A minibinder on the helical face of glutathione S-transferase 1-1

A phenylalanine is the most distinctive residue of this site, a greasy aromatic side chain that four residues of the starting binder packed against. It belongs to glutathione S-transferase 1-1 from Attini, the fungus-growing ants, and the stretch shown may be one domain of the protein. All structures and binding effects described here were computed, not measured.

Target sequence: MPIDLYQLTGSPPCRAVLLTAAALEVDLNLKKVDLTTGEHLKPEFIKMNPQHTIPTLDDGGFYLYESRAIMTYLANQYGKKDSLYPKDPKKRALVDQRLFFDMGTLFKSFSDYYYSIMFAGATPQKATYDKMNDALSFLDKFLEGENYVAGKTLTLADLTLVVTVSNFKLMDYDLSKYSNILRWYSKIQAEAPKYNEIESVGMKAFADFVEPFKKKL

Starting binder, a minibinder of 93 residues: MSGKRKLSKLSTDEVIDLFHELVARVAVEQAKKGKLPTFEDFMKTLKEFAEEEGLDEDVVKLFEKWVELLFMLDRSTLPDIFRTVLKIEEEKE

Predicted complex (target, then binder):
Amino acid sequence: MPIDLYQLTGSPPCRAVLLTAAALEVDLNLKKVDLTTGEHLKPEFIKMNPQHTIPTLDDGGFYLYESRAIMTYLANQYGKKDSLYPKDPKKRALVDQRLFFDMGTLFKSFSDYYYSIMFAGATPQKATYDKMNDALSFLDKFLEGENYVAGKTLTLADLTLVVTVSNFKLMDYDLSKYSNILRWYSKIQAEAPKYNEIESVGMKAFADFVEPFKKKL
Amino acid sequence: MSGKRKLSKLSTDEVIDLFHELVARVAVEQAKKGKLPTFEDFMKTLKEFAEEEGLDEDVVKLFEKWVELLFMLDRSTLPDIFRTVLKIEEEKE
Repeated sequence: MPIDLYQLTGSPPCRAVLLTAAALEVDLNLKKVDLTTGEHLKPEFIKMNPQHTIPTLDDGGFYLYESRAIMTYLANQYGKKDSLYPKDPKKRALVDQRLFFDMGTLFKSFSDYYYSIMFAGATPQKATYDKMNDALSFLDKFLEGENYVAGKTLTLADLTLVVTVSNFKLMDYDLSKYSNILRWYSKIQAEAPKYNEIESVGMKAFADFVEPFKKKL
Repeated sequence: MSGKRKLSKLSTDEVIDLFHELVARVAVEQAKKGKLPTFEDFMKTLKEFAEEEGLDEDVVKLFEKWVELLFMLDRSTLPDIFRTVLKIEEEKE
């Protein structure tokens, strides 16, 4: 029985779900949303996801959206072991803490700076730029003396945050002063199952999408 | 006959500036009604904007794609984007 994922190649939240599925050894049936025909606005899509966003999951009639919720669902439902999303409440809370850090702090800072320039025509703002630096400094601090961002082994937190860090690199953000991030980033790229297969395609697609807007930075 | 403005004849900066003009037009128009733009508001305005600016179909298709991507962003991000647009437009006065 296929697990359908409605997605767009290169989209950061979609890439995080793909890395998760690969690490769980879960096969996803990828359905590319055709943006030009308004597929995501048709009644059948709205029934699955009234926010009409990607990624959207259809698991045998169970509809789910929000990439981080999809990731935890796949780990809970299909994980053969719990290492990516531990069942122990304290260990799970640490993974959840980092998932919310990405959503509310790190990726938020990325979108506040870059997406406002790209889509709203904002000029570069020191205040939002400094928030990116602050968020990256927190991530670097979390990784001080640590091999993984939320425990002793690879978790969903690493798979989410590695995509966000890739986005900063693709925007030519200077990460050189974040030595703990750089060490961790290389480690996750080497250890995440099928990372190169997934991200070589996904990172190129994201880079191609953002390239025209870079001239405004 | 005057040619429409084709994507191949516009610089990247010109294309981006035109797109931001479209976003500004929709955001300002809907703000006068006390509303945030919907996807349908964008599609309707894009047709009018393209005719007024003489945009070729290849530019229109690109803008349709960019609007669709805009509305596929996190829903919490869209109000911040539109608020930024309105602030920028106020500063032009």

The phenylalanine is the target's Phe119. In the starting model, the binder's Phe19, Leu70, Leu73 and Ile81 packed against it. Around it lay more grease (Tyr115, Phe209, Pro212, Phe213), two small residues (Ala120, Gly121) and the basic Lys108 and Lys216, which formed salt bridges with the binder's Asp80 and Asp17. On another side, the target's Leu35, Thr36 and Gln51 to Thr53 met the binder's third and fourth helices. Each mutant below was built on the current lead, which at first was the starting design.

1. The first mutant carried His20Met in helix 1 and Glu68Tyr in helix 3. His20 had hydrogen-bonded through its side chain to the backbone of the target's Met118 and packed against Gly121. Glu68 had packed against Leu35 and Thr36 and hydrogen-bonded to the backbone of Thr36. Per the model, the pair appeared to compromise binding severely, and the lead stayed as it was. The new side chains could not be placed reliably, so their contacts are unknown. Methionine cannot replace histidine's hydrogen bond, which may have contributed, but the two swaps were not separated.

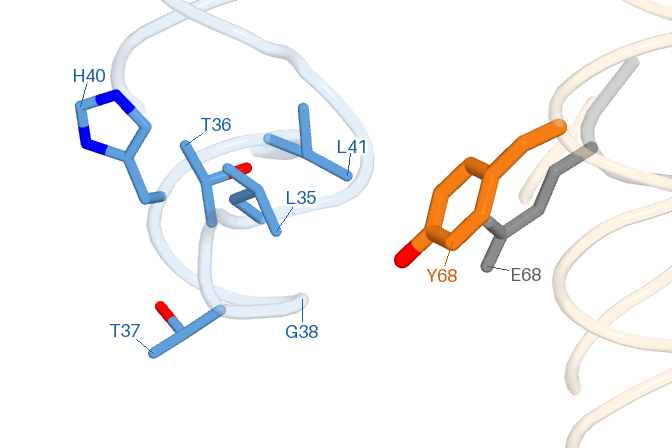
Close-up of Glu68Tyr near the target's Leu35, Thr36 and Leu41, with the old side chain in gray, the new one in orange and the target's residues in blue. Throughout, dashed lines are the polar contacts of just the one model drawn; the text counts only contacts that most of the models share.

2. The next mutant combined Arg75Asn and Val85Trp, both in helix 4. Arg75 had hydrogen-bonded to the backbone of the target's Gln51 and to His52, while also packing against Gln51. Val85 had packed against Ala120. Following this pair of swaps, predicted binding to the target was greatly reduced, and the lead was kept. Asn75 touched only Thr53, Trp85 still met Ala120, and the binder's Phe19 lost Phe119. Asparagine is shorter than arginine, which may explain the lost polar contacts; how much the bulky tryptophan added cannot be told.

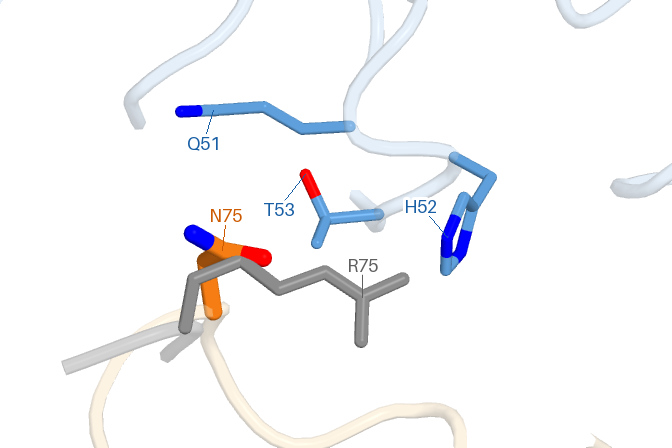
Close-up of Arg75Asn with the target's Gln51, His52 and Thr53.

3. Val85Ala was then tried alone. As before, Val85 packed against the target's Ala120. The Val85Ala variant's predicted affinity for the target increased, and it became the current lead. Ala85 itself only grazed Ala120, while the binder's His20 now packed against Met118, Phe119 and Ala120. Phe19 lost Phe119 and Ile81 lost Ala120. The smaller side chain may have made room for neighbors to settle differently.

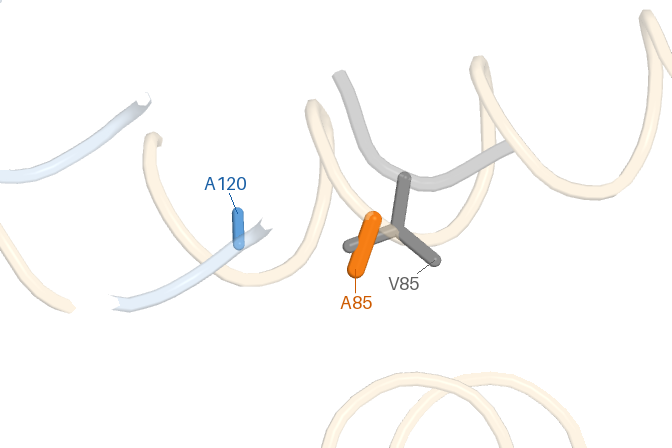
Close-up of Val85Ala with the target's Ala120.

4. Glu40Lys changed a residue in helix 2 that had packed against the target's Leu41. The swap was predicted to leave binding to the target essentially unchanged, and the lead was not replaced. Lys40 made only slight contact with Leu41. Reversing the charge cost nothing noticeable, which suggests that charge mattered little here.

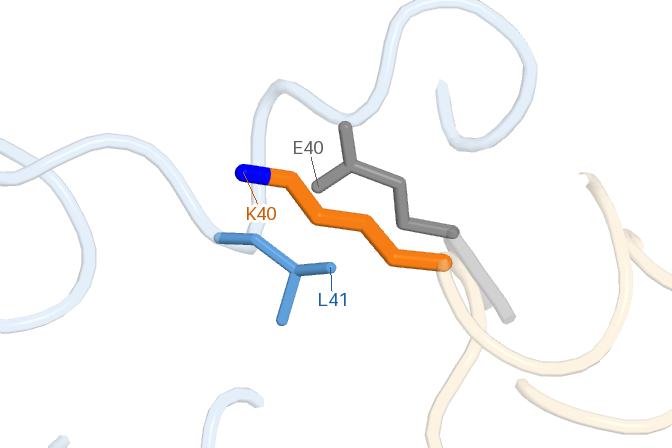
Close-up of Glu40Lys with the target's Leu41.

5. This mutant paired Glu21Arg in helix 1 with Leu69Ile in helix 3. Glu21 had no steady contact with the target, and Leu69 packed against Phe209. The variant was predicted to bind the target about as tightly as the current lead, which was retained. Arg21 also found no steady partner, and Ile69 kept Phe209. Elsewhere, small gains, such as Phe19 on Phe119, came with small losses, such as His20 on Met118. Leucine and isoleucine are alike in size and greasiness, which probably explains why little changed at position 69.

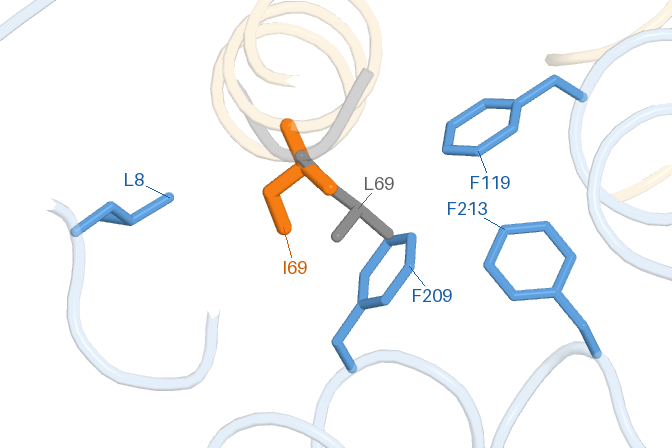
Close-up of Leu69Ile with the target's Leu8, Phe119, Phe209 and Phe213.

6. Arg75Tyr returned to the start of helix 4. In the current lead, Arg75 packed against the target's Thr53. Per the model, Arg75Tyr appeared to boost binding, and it was carried forward as the new lead. Tyr75 packed against both His52 and Thr53. A flat aromatic ring probably offers these residues more surface than arginine's flexible chain did.

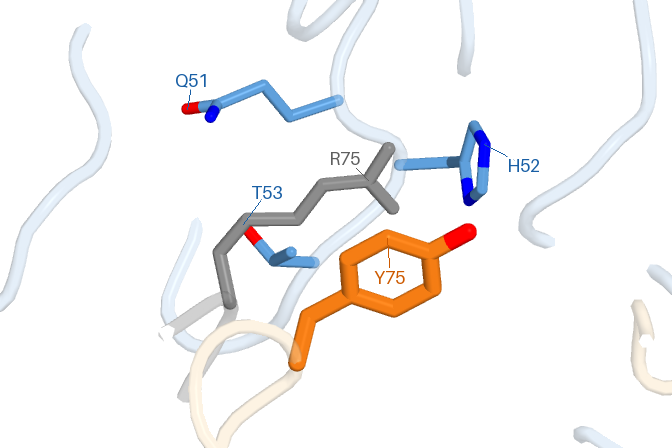
Close-up of Arg75Tyr with the target's Gln51, His52 and Thr53.

7. Two swaps came together here: Leu73Arg, in the loop before helix 4, and Tyr75Ser. Leu73 had packed against the target's Tyr115, Phe119 and Phe209, and Tyr75 against His52 and Thr53. Following the double swap, predicted binding was greatly reduced, and the lead stood. Arg73 kept only Tyr115 by packing, though its backbone hydrogen-bonded with that of Ile54. Ser75 did little more than brush Thr53 and Glu66. A charged side chain among greasy ones and a small one in place of an aromatic ring could each have hurt; the model does not separate them.

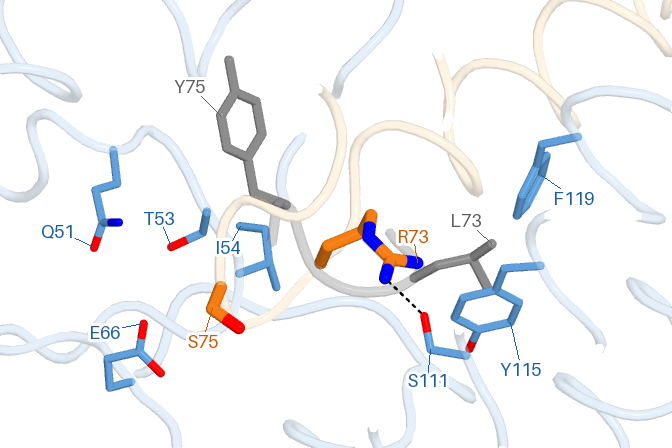
Close-up of Leu73Arg and Tyr75Ser with the target's Thr53, Ile54, Glu66, Tyr115 and Phe119.

8. Trp66Arg and Phe71Tyr both changed helix 3. Trp66 had packed against the target's Phe209, Pro212 and Phe213, while Phe71 had only grazed Leu35. The double variant's predicted affinity decreased by a large margin, and the lead was unchanged. Arg66 touched the same three residues only lightly, and Tyr71 had no steady contact. Losing a broad aromatic surface from a greasy patch is a likely cause, although Phe71Tyr may also have played a part.

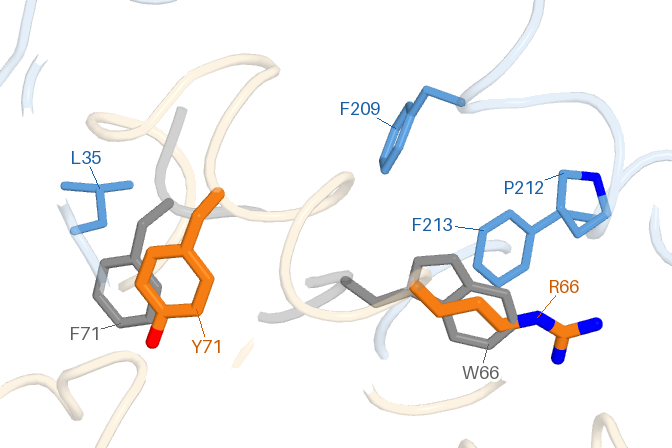
Close-up of Trp66Arg and Phe71Tyr with the target's Leu35, Phe209, Pro212 and Phe213.

9. Asp74Glu lengthened an acidic side chain in the loop before helix 4. Asp74 had only brushed the target's Pro13. The swap was predicted to weaken binding to the target severely, so the lead remained. Yet Glu74 packed against Pro13 and formed a salt bridge with Arg68, while the neighboring Tyr75 lost His52. These contacts do not account for so large a drop.

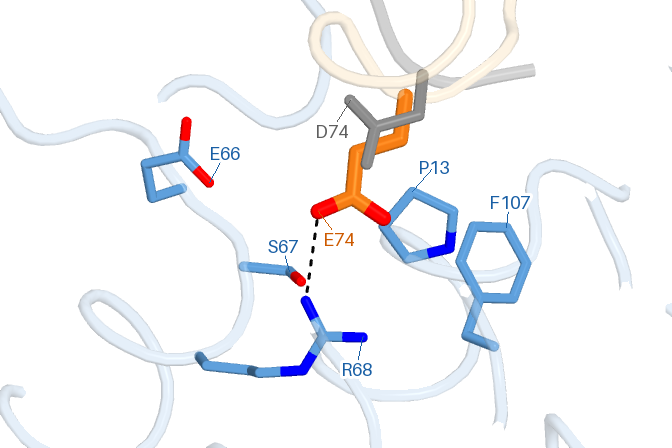
Close-up of Asp74Glu with the target's Pro13, Glu66, Arg68 and Phe107.

10. Phe19Trp in helix 1 was combined with Glu40Leu in helix 2. Phe19 had packed against the target's Phe213, and Glu40 had no steady contact. This variant was predicted to bind the target more tightly than the current lead, and it took its place. Trp19 packed against Phe119, Phe209 and Phe213 and hydrogen-bonded to the backbone of Met118; Leu40 packed against Thr36. Asp17 lost its salt bridge with Lys216. Tryptophan's larger ring system and its polar group fit the added contacts at position 19, but Leu40 may share the credit.

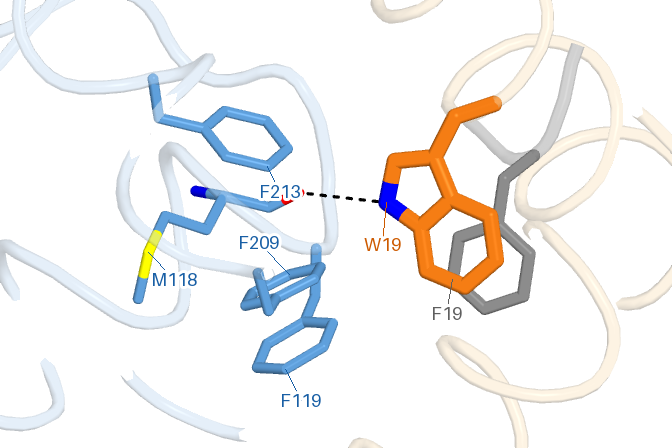
Close-up of Phe19Trp with the target's Met118, Phe119, Phe209 and Phe213.

11. Leu69Ala cut back a helix 3 side chain that, in the current lead, packed against the target's Ala205, Phe206 and Phe209. Per the model, Leu69Ala appeared to compromise binding badly, and the lead was kept. Ala69 retained only Phe209, and Tyr75 lost a hydrogen bond to His40. Alanine is probably too small to fill the space that leucine had occupied.

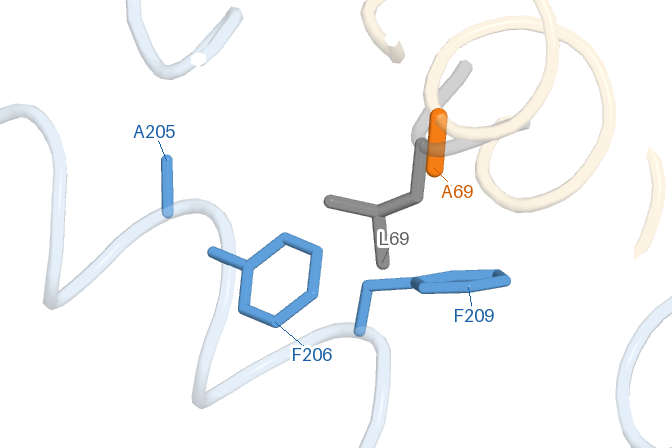
Close-up of Leu69Ala with the target's Ala205, Phe206 and Phe209.

12. Thr12Leu in helix 1 was joined by Phe39Lys in helix 2. Thr12 had packed against the target's Pro212, and Phe39 against Leu35 and Thr36. Following these swaps, predicted binding was reduced by a wide margin, and the lead did not change. Leu12 packed against Pro212 and Lys215. Lys39 packed against Leu35 and His40 and hydrogen-bonded to the backbone of Leu35. Replacing an aromatic ring with a charged chain may have been costly, but the effect of Leu12 was not isolated.

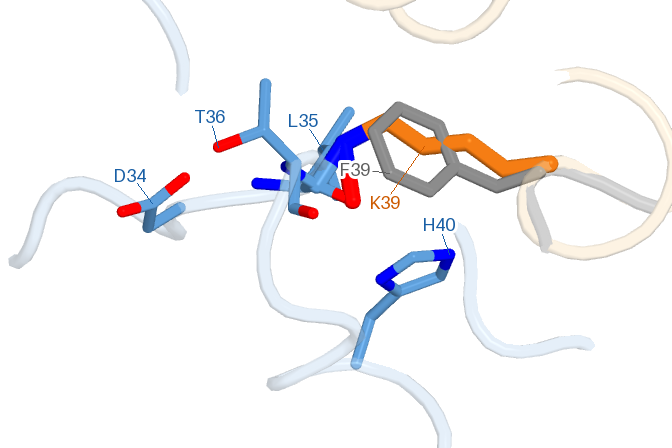
Close-up of Phe39Lys with the target's Leu35, Thr36 and His40, the old binder laid onto the new pose.

13. Ile16Asp in helix 1 came with Tyr75Leu in helix 4. Ile16 had packed against the target's Pro212, Phe213 and Lys216. Tyr75 had hydrogen-bonded to His40 and His52 and packed against both, as well as Thr53. The double variant's predicted affinity fell sharply, and the lead held. Asp16 formed a salt bridge with Lys216, but Asp13 lost its own with the same lysine. Leu75 packed against Thr53 and Ile54 without the hydrogen bonds, which leucine's side chain cannot make. Either swap could have contributed to the loss.

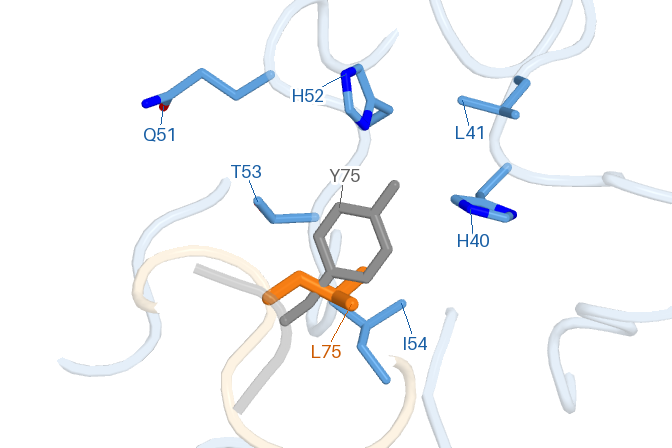
Close-up of Tyr75Leu with the target's His40, His52, Thr53 and Ile54.

14. Asp56Glu and Asp74Glu each lengthened an acidic side chain in a loop. Asp56 had no steady contact, while Asp74 now packed against the target's Pro13 and Phe107. The pair was predicted to strengthen binding to the target and became the current lead. Glu56 still lacked a steady partner. Glu74 kept Pro13 and Phe107 and formed a salt bridge with Arg68, despite the like charge of nearby Glu66. Asp74Glu alone had fared far worse on an earlier lead, before Trp19 and Leu40 were present. The contacts do not show whether that background or Glu56 made the difference.

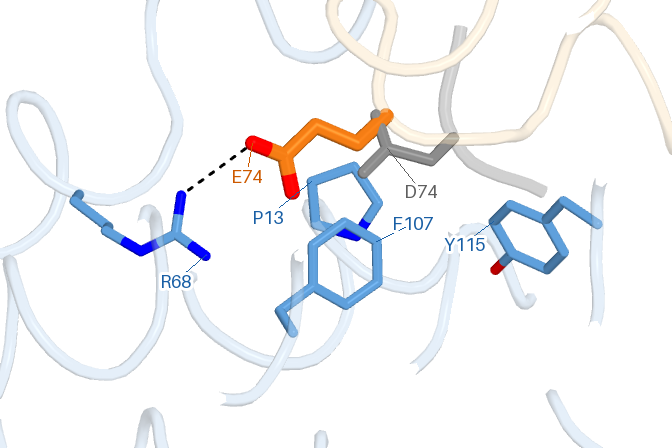
Close-up of Asp74Glu with the target's Pro13, Arg68, Phe107 and Tyr115.

15. Ile88Val trimmed a helix 4 side chain that had packed against the target's Gly121 and Ala122. The variant was predicted to bind the target about as tightly as the current lead, which was not replaced. Val88 kept Gly121 but lost Ala122, and Tyr75 lost His52. Valine is only slightly smaller and just as greasy, a likely reason for the small effect.

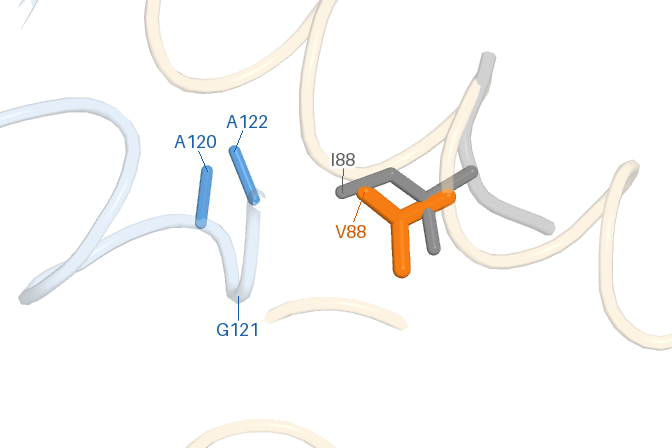
Close-up of Ile88Val with the target's Ala120, Gly121 and Ala122.

The overall best was therefore the lead from mutant 14, which carries Phe19Trp, Glu40Leu, Asp56Glu, Asp74Glu, Arg75Tyr and Val85Ala. It was predicted to bind far better than the starting design.

Final binder: MSGKRKLSKLSTDEVIDLWHELVARVAVEQAKKGKLPTFLDFMKTLKEFAEEEGLEEDVVKLFEKWVELLFMLEYSTLPDIFRTALKIEEEKE

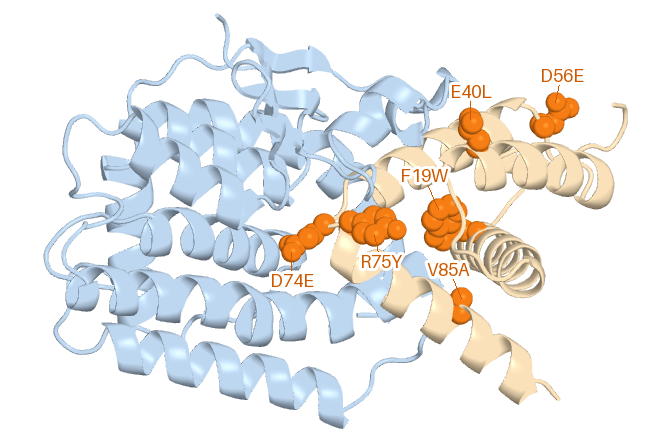
The whole final complex, with the target in pale blue, the binder in pale orange and the side chains that differ from the start shown as orange spheres.

What this target wants from a binder, as far as the predictions go, is first a greasy, well-filled surface. Position 69 favors a branched side chain of leucine's size: isoleucine was tolerated, while alanine alone was costly. Aromatic residues suit positions 19 and 66, facing the target's Phe209 and Phe213, with tryptophan present at both in the best design. Position 75 favors tyrosine beside His52 and Thr53; asparagine, serine and leucine all appeared in losing pairs there. Position 85, against Ala120, favors something small.

Polar groups seem to help where they have a partner. His20 reaches the target's backbone around Met118 and Gly121, and Asp80 pairs with Lys108. Glutamate at position 74 can pair with Arg68, but its value seems to depend on the rest of the design.

The predictions advise against placing charge at the greasy positions 16, 39, 66 and 73, though every such swap was tested alongside another. Positions 40 and 88 look more forgiving: lysine at 40 and valine at 88 each changed little.